Biochemist: The target is a bacterial cupin domain-containing protein: MPEPIFLAQEDRPEPLPIAGFEITVLAEQSQTEGYEIFLQSGPAETGPGPHAHPWDESFYVVSGTVLCGVGDQESLATPGTLVHVPANTTHWYKFGEDGGEMVSMTSSGNASSMYADLSQSDSDRSKFGEIAGMHGQEYR

The starting design is an 82-residue minibinder: MTKTTYDQPEGGKRVDVEYKGKNVYVMLIKASSGKIYVFVNELYDDGSVGEPIFSTEPDDSDNDDDNELTDEQLEEVVSKYV

The two are predicted to dock like this:
């Protein structure tokens, strides 16, 4: 039986630095029934370019702003905004002028392992395409 | 400047550019608002891509129909990173 999670801010695992922003794993797939939860944060102008992956992803903005694109739609997401990205849908996002912080959630257990692999290679980002591709993420 | 353009799902475009000896990977997304979002990335020798070097919103008035930049617009964008 999986254990409940009570994760205070001071007890969070170390953030994973990726391409100038950070992703912290709050709940990973072995602790849930098929989803993962992360905290993502970064300074202005950081965030991934257009990509897609075979899992759903949602973002909930906690502070600052996030300029998001999903398919052909875009929005400047403010605190309290939910953005949902269906599987295999092109999306990108960029933290706003004062940075941003959001909770993200993914379906399937694949995202946390991809983030760990990307972070481990953050000093040599020439490998990002290969690493993302091994997990099913495509640049678009 | 040498370029190769590929169609992407959902009407996006990818442009691989060689400019002054450097390879650049340009992603173009046309939003339903008519804006074209441009992301410029390094394209490494093994074909992999890095983080976006640059992103911008070109003025959408002149190229609304095709989700493409003119060669002049593309050179302008790429030259900021080469």
């Amino acid at each position: 039986m999986p254990e409940p999670i009570f994760l205070a801010q001071e007890d969070r695992p170390e953030p994973l630095p990726i391409a100038g922003f950070e992703i912290t794993v709050l709940a990973e797939q072995s602790q849930t029934e098929g989803y993962e939860i992360f905290l993502q944060s970064g300074p202005a102008e950081t965030g991934p370019g257009p990509h897609a992956h075979p899992w759903d992803e949602s973002f909930y903005v906690v502070s600052g702003t996030v300029l998001c694109g999903v398919g052909d739609q875009e929005s400047l997401a403010t605190p309290g905004t939910l953005v949902h990205v269906p599987a295999n849908t092109t999306h990108w996002y960029k933290f706003g002028e004062d940075g941003g912080e959001m909770v993200s959630m993914t379906s399937s257990g694949n995202a946390s392992s991809m983030y760990a692999d990307l972070s481990q290679s953050d000093s040599d980002r020439s490998k990002f395409g290969e690493i993302a591709g091994m997990h099913g993420q495509e640049y678009r | 400047m040498t370029k190769t353009t590929y169609d992407q799902p959902e009407g996006g475009k990818r442009v691989d550019v060689e400019y002054k000896g450097k390879n650049v990977y340009v992603m173009l997304i046309k939003a339903s608002s008519g804006k074209i979002y441009v992301f410029v990335n390094e394209l490494y020798d093994d074909g992999s891509v890095g983080e976006p070097i640059f992103s911008t919103e070109p003025d959408d008035s002149d190229n609304d129909d095709d989700n493409e930049l003119t060669d002049e617009q593309l050179e302008e964008v790429v030259s900021k990173y080469v």

Where do they meet?

Structural biologist: The binder's strands cover target Pro50, Trp92 and Arg140, while its loops reach target Asp72 to Glu74, Thr90, Ser126 and Tyr139. All structures and effects come from comparing computed predictions, not from measurements.

Biochemist: Each round changes the best binder so far, the reference. What does the swap E51N do?

Structural biologist: Glu51, in a loop, rests against target Ala19. Predicted binding is essentially unchanged, so the reference stays. Asn51 finds no steady partner, suggesting that contact matters little.

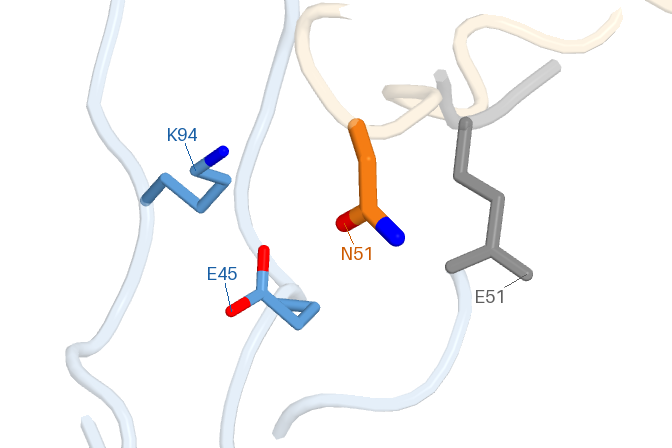
E51N near target Glu45 and Lys94, with the old side chain gray, the new orange and target residues blue. Each close-up shows one of several predicted models, with close polar atoms joined by dashes; the discussion ignores those that don't recur across predictions.

Biochemist: And E10D, G12V and M27Q?

Structural biologist: Glu10 hydrogen-bonds to target Thr90 and pairs with Arg140, Gly12 has no partner, and Met27 lies against target Pro50 and Arg140. The trio is predicted to boost binding and becomes the reference. Asp10 keeps those bonds, Val12 grazes the target, and Gln27 adds hydrogen bonds to the Pro50 and Arg140 backbones. Its amide plausibly helps, though the swaps aren't separated.

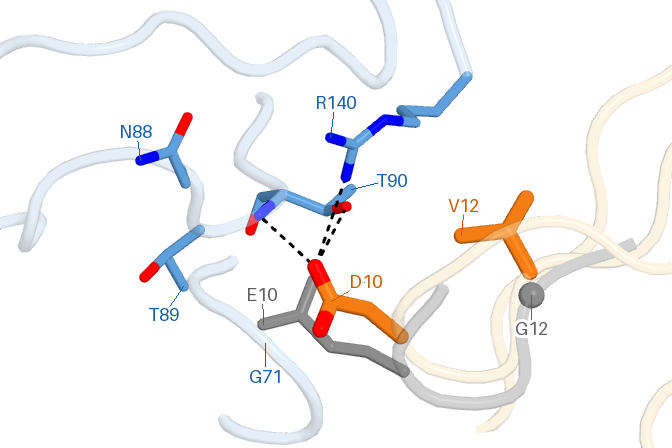
E10D and G12V beside target Thr90 and Arg140.

Biochemist: What about D10E, K30E and S33D?

Structural biologist: Asp10 holds target Thr90 and Arg140, Lys30 brushes target Asp72, and Ser33 hydrogen-bonds to target Glu74. Predicted binding diminishes sharply, with no reliable placement of the binder. Added negative charge may repel that acidic stretch.

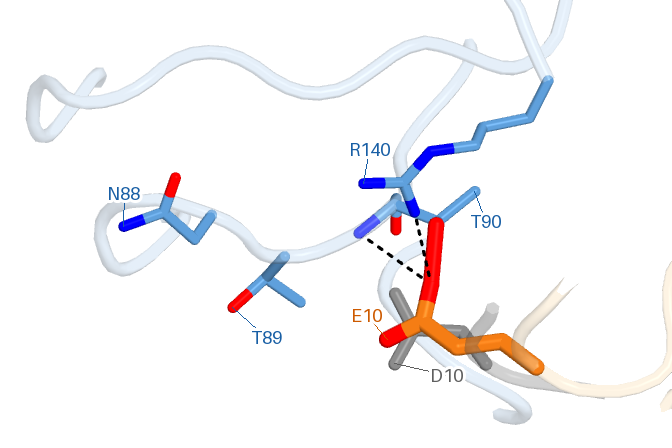
D10E beside target Thr90 and Arg140.

Biochemist: I29Y, A31K and V49S?

Structural biologist: Ile29 touches target Pro50, Ala31 skims target Asp72 and Glu74, and Val49 meets target Gly129 and Tyr139. These are predicted to diminish binding greatly. No convincing complex emerges, so crowding by the larger strand residues is only a guess.

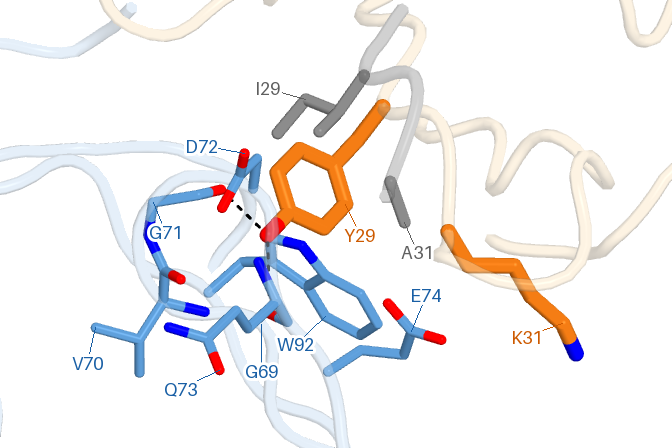
I29Y and A31K near target Asp72, Glu74 and Trp92.

Biochemist: How do Y37F, G50H and E57D fare?

Structural biologist: Tyr37 lies on target Glu74 and Trp92, Gly50 grazes target Arg125 and Phe128, and Glu57 brushes target Leu67. The set diminishes predicted binding. Phe37 keeps both partners, His50 meets Arg125, and Asp57 pairs with target Lys94 but approaches target Glu45. That repulsion, plus hydrogen bonds lost elsewhere, may outweigh the gains.

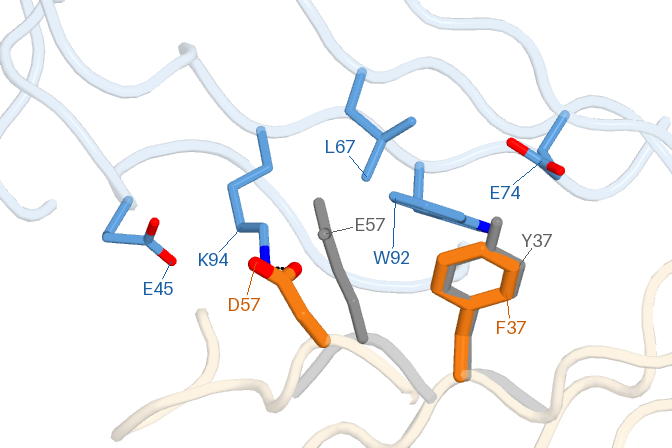
Y37F and E57D with target Glu45, Glu74, Trp92 and Lys94.

Biochemist: P9W alone?

Structural biologist: Pro9, on the first strand, sits against target Arg140. Tryptophan is predicted to diminish binding. It still touches Arg140, but binder Gln8 and Asp10 lose hydrogen bonds to the target backbone, so its bulk probably displaces its neighbours.

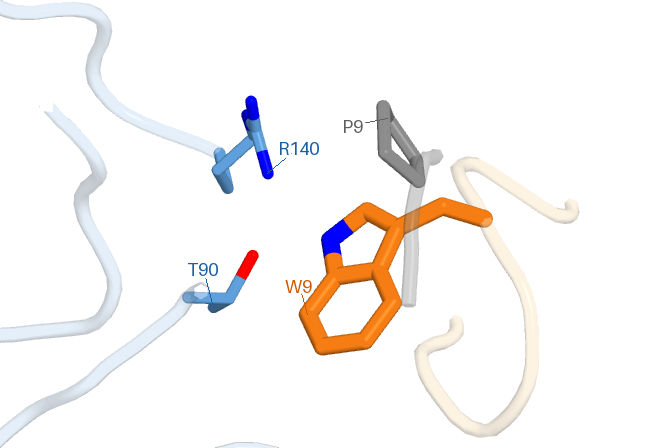
P9W beside target Thr90 and Arg140.

Biochemist: Y25L, P52D and E57R?

Structural biologist: Tyr25 bonds to target Arg140's backbone, Pro52 rests on target Pro48 and Gly49, and Glu57 skims target Leu67. Predicted binding holds about level, and the reference stays. Leu25 and Arg57 make no lasting contact, while Asp52 bonds to target Gly49 and pairs with Lys94. Gains and losses may cancel.

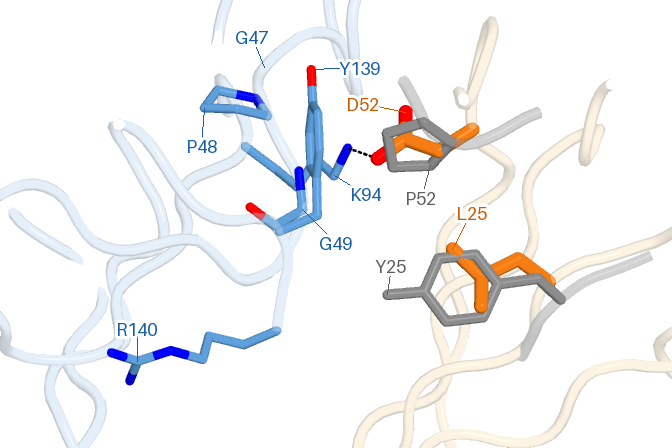
P52D and Y25L with target Gly49, Lys94 and Arg140.

Biochemist: What does Q27D do?

Structural biologist: Gln27, on the third strand, hydrogen-bonds to the backbones of target Pro50 and Arg140. The swap is predicted to diminish binding. Asp27 touches Pro50 but loses those bonds, probably because it is shorter and cannot donate hydrogen bonds to carbonyls.

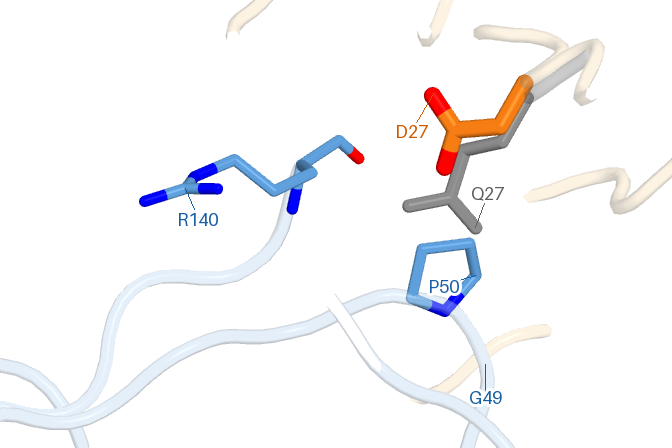
Q27D beside target Pro50 and Arg140.

Biochemist: A31M, E51M and D59Y?

Structural biologist: Ala31 scarcely reaches target Asp72 and Glu74. Glu51 touches target Ala19, Pro48 and Phe128 and bonds to Gly49 and Tyr139, while Asp59 has no partner. Together they boost predicted binding, giving a new reference. Met31 lies along target Asp72 to Glu74, Met51 nestles against target Ala19, Phe128 and Tyr139, and Tyr59 stays unengaged. The flexible methionines likely improve the fit.

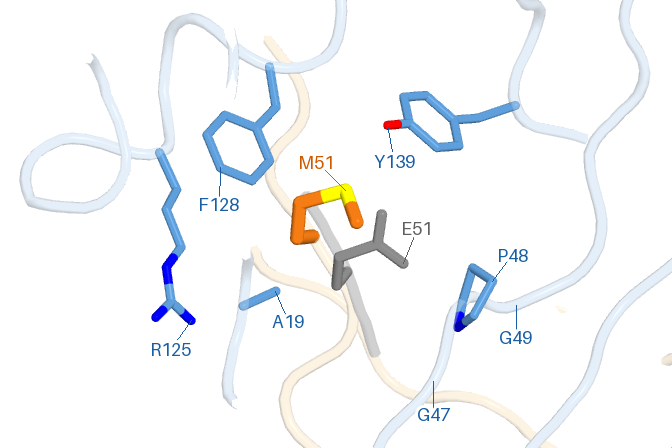
E51M among target Ala19, Phe128 and Tyr139.

Biochemist: Now Y25Q, Q27F and Y37L?

Structural biologist: Tyr25 grazes target Tyr139, Gln27 bonds to target Pro50, and Tyr37 bonds to target Glu74 while touching Trp92. Binding is predicted to diminish steeply. Gln25 has no partner, Phe27 packs without bonding, and Leu37 keeps only Trp92. Losing the polar anchors is a likely cause.

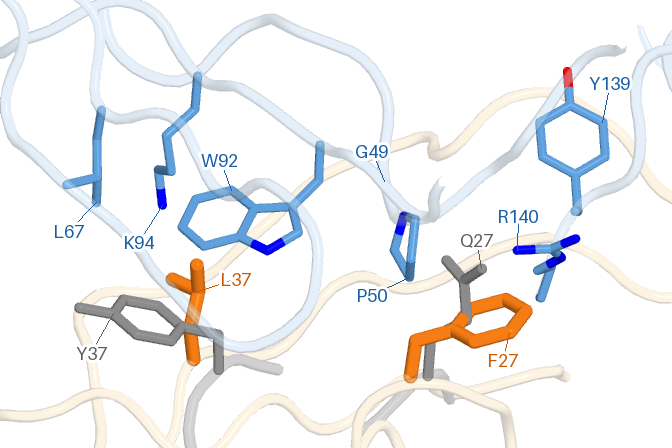
Q27F and Y37L near target Pro50, Trp92 and Arg140.

Biochemist: D10S, Q27E and Y44G?

Structural biologist: Asp10 bonds to target Thr90, Gln27 to target Pro50, and Tyr44 covers target Arg125 and Ser126. This round diminishes predicted binding. Ser10 retains Thr90, but Glu27 loses the backbone bond and Gly44 hardly reaches Ser126. Either loss could matter.

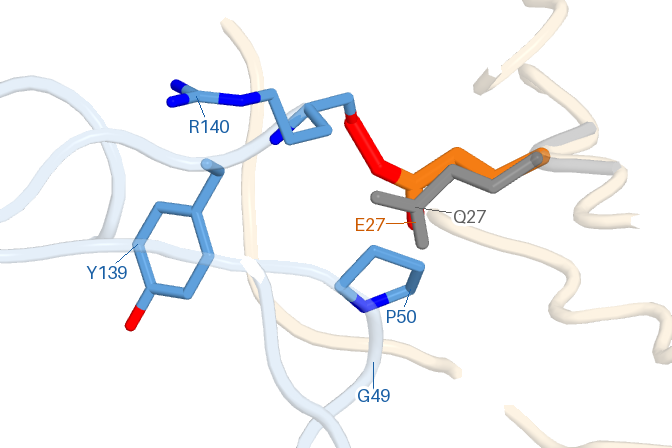
Q27E beside target Pro50 and Arg140.

Biochemist: How about Q8R, S33N and F39E?

Structural biologist: Gln8 leans on target Arg140, Ser33 bonds to target Glu74, and Phe39 fits against target Gly49, Pro50 and Trp92. Predicted binding is greatly diminished, and the binder's position becomes uncertain. A charge on that nonpolar patch, or arginine beside arginine, could be responsible.

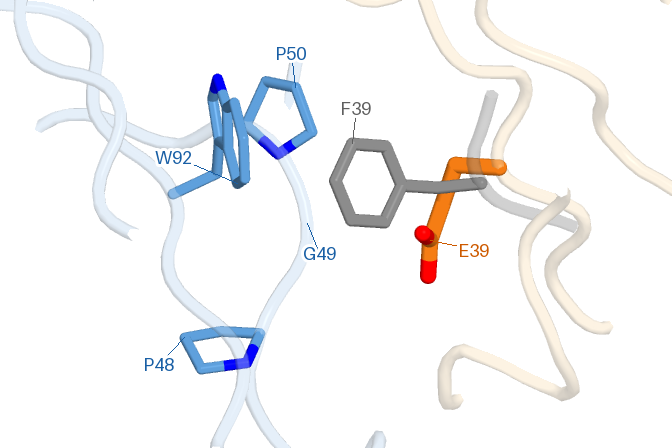
F39E overlaid on the reference pose, near target Pro50 and Trp92.

Biochemist: D10N, R14K and Y37F?

Structural biologist: Asp10 bonds to target Thr90, Arg14 has no partner, and Tyr37 bonds to target Glu74. They are predicted to diminish binding. Asn10 keeps Thr90, Lys14 stays free, and Phe37 packs but cannot bond. Both rounds containing Y37F fall behind, hinting that the hydroxyl matters, though neither isolates it.

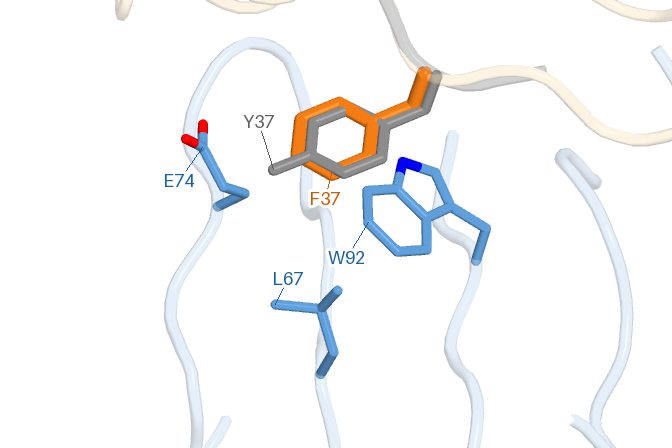
Y37F beside target Glu74 and Trp92.

Biochemist: M31F, Y44N and P52L?

Structural biologist: Met31 lines target Asp72 to Glu74, Tyr44 covers target Arg125 and Ser126, and Pro52 meets target Pro48. The combination strongly diminishes predicted binding. Phe31 also reaches target Gly69 and Trp92, Asn44 bonds to Ser126's backbone, and Leu52 makes only glancing contact. Looser loop packing may contribute, but the contacts don't explain so large a drop.

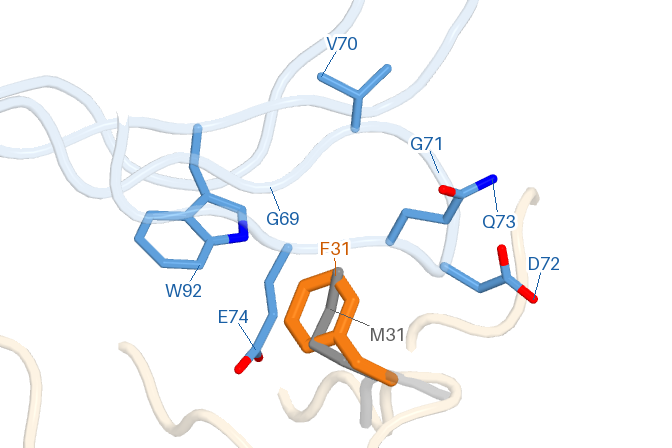
M31F along target Gly69 to Glu74 and Trp92.

Biochemist: And Q8D, S32A and F39M?

Structural biologist: Gln8 touches target Arg140, Ser32 bonds to target Asp72 and Gln73, and Phe39 covers target Gly49, Pro50 and Trp92. These are predicted to diminish binding severely, leaving no dependable arrangement. Removing the serine hydroxyl or the aromatic ring may be why.

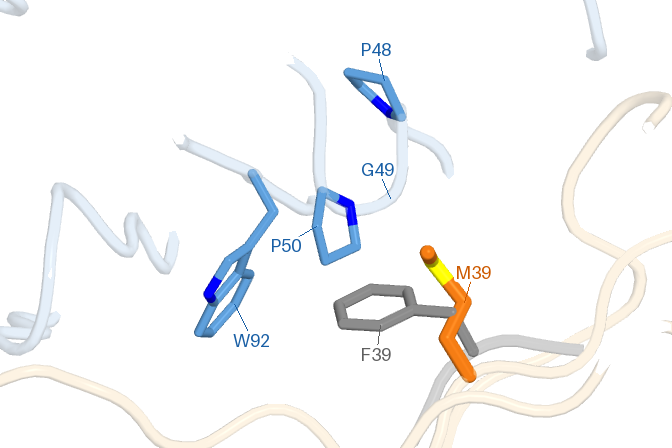
F39M overlaid on the reference pose, near target Pro50 and Trp92.

Biochemist: What about I29S?

Structural biologist: Ile29 sits against target Pro50 and Trp92. Serine is predicted to boost binding and is kept. It hydrogen-bonds to Trp92, which binder Met31 now also touches. A small polar group seemingly suits the indole and leaves the methionine room.

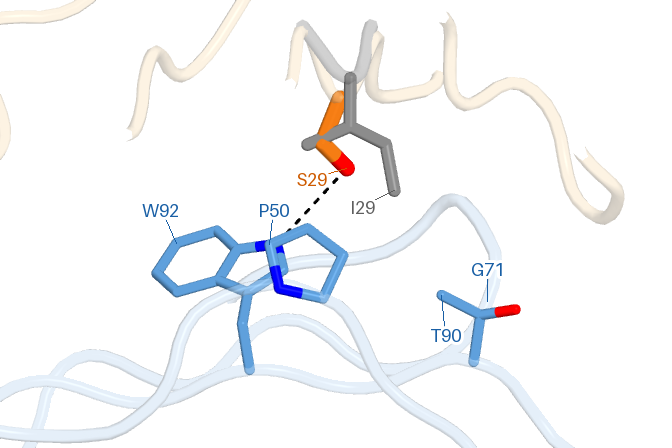
I29S beside target Pro50 and Trp92.

Biochemist: Which design is best overall?

Structural biologist: That one, combining E10D, G12V, M27Q, I29S, A31M, E51M and D59Y for a large predicted boost over the start: MTKTTYDQPDGVKRVDVEYKGKNVYVQLSKMSSGKIYVFVNELYDDGSVGMPIFSTEPYDSDNDDDNELTDEQLEEVVSKYV

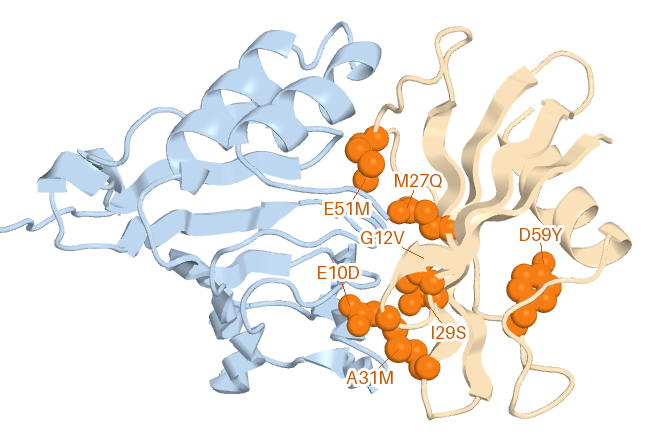
The final complex, target pale blue and binder pale orange, with changed side chains as orange spheres.

Biochemist: So what does this target want from a binder?

Structural biologist: The predictions favor close packing around target Pro50 and Trp92, interspersed with hydrogen bonds. Single swaps give the clearest evidence: binder Gln27 offers a long, neutral amide to the target backbone, Ser29 a small hydroxyl to Trp92, and Pro9 a compact fit beside Arg140.

Grouped swaps suggest keeping the binder's aromatic Phe39, Tyr37 and Tyr44, flexible Met31 and Met51, Asp10 facing target Thr90, and small, polar Ser32 and Ser33 along the target's acidic stretch. Avoid acids at binder position 27 and bulk at 9 and, less certainly, bulk at 29, negative charge at 30, 33 or 39, and removing the hydroxyl at 37.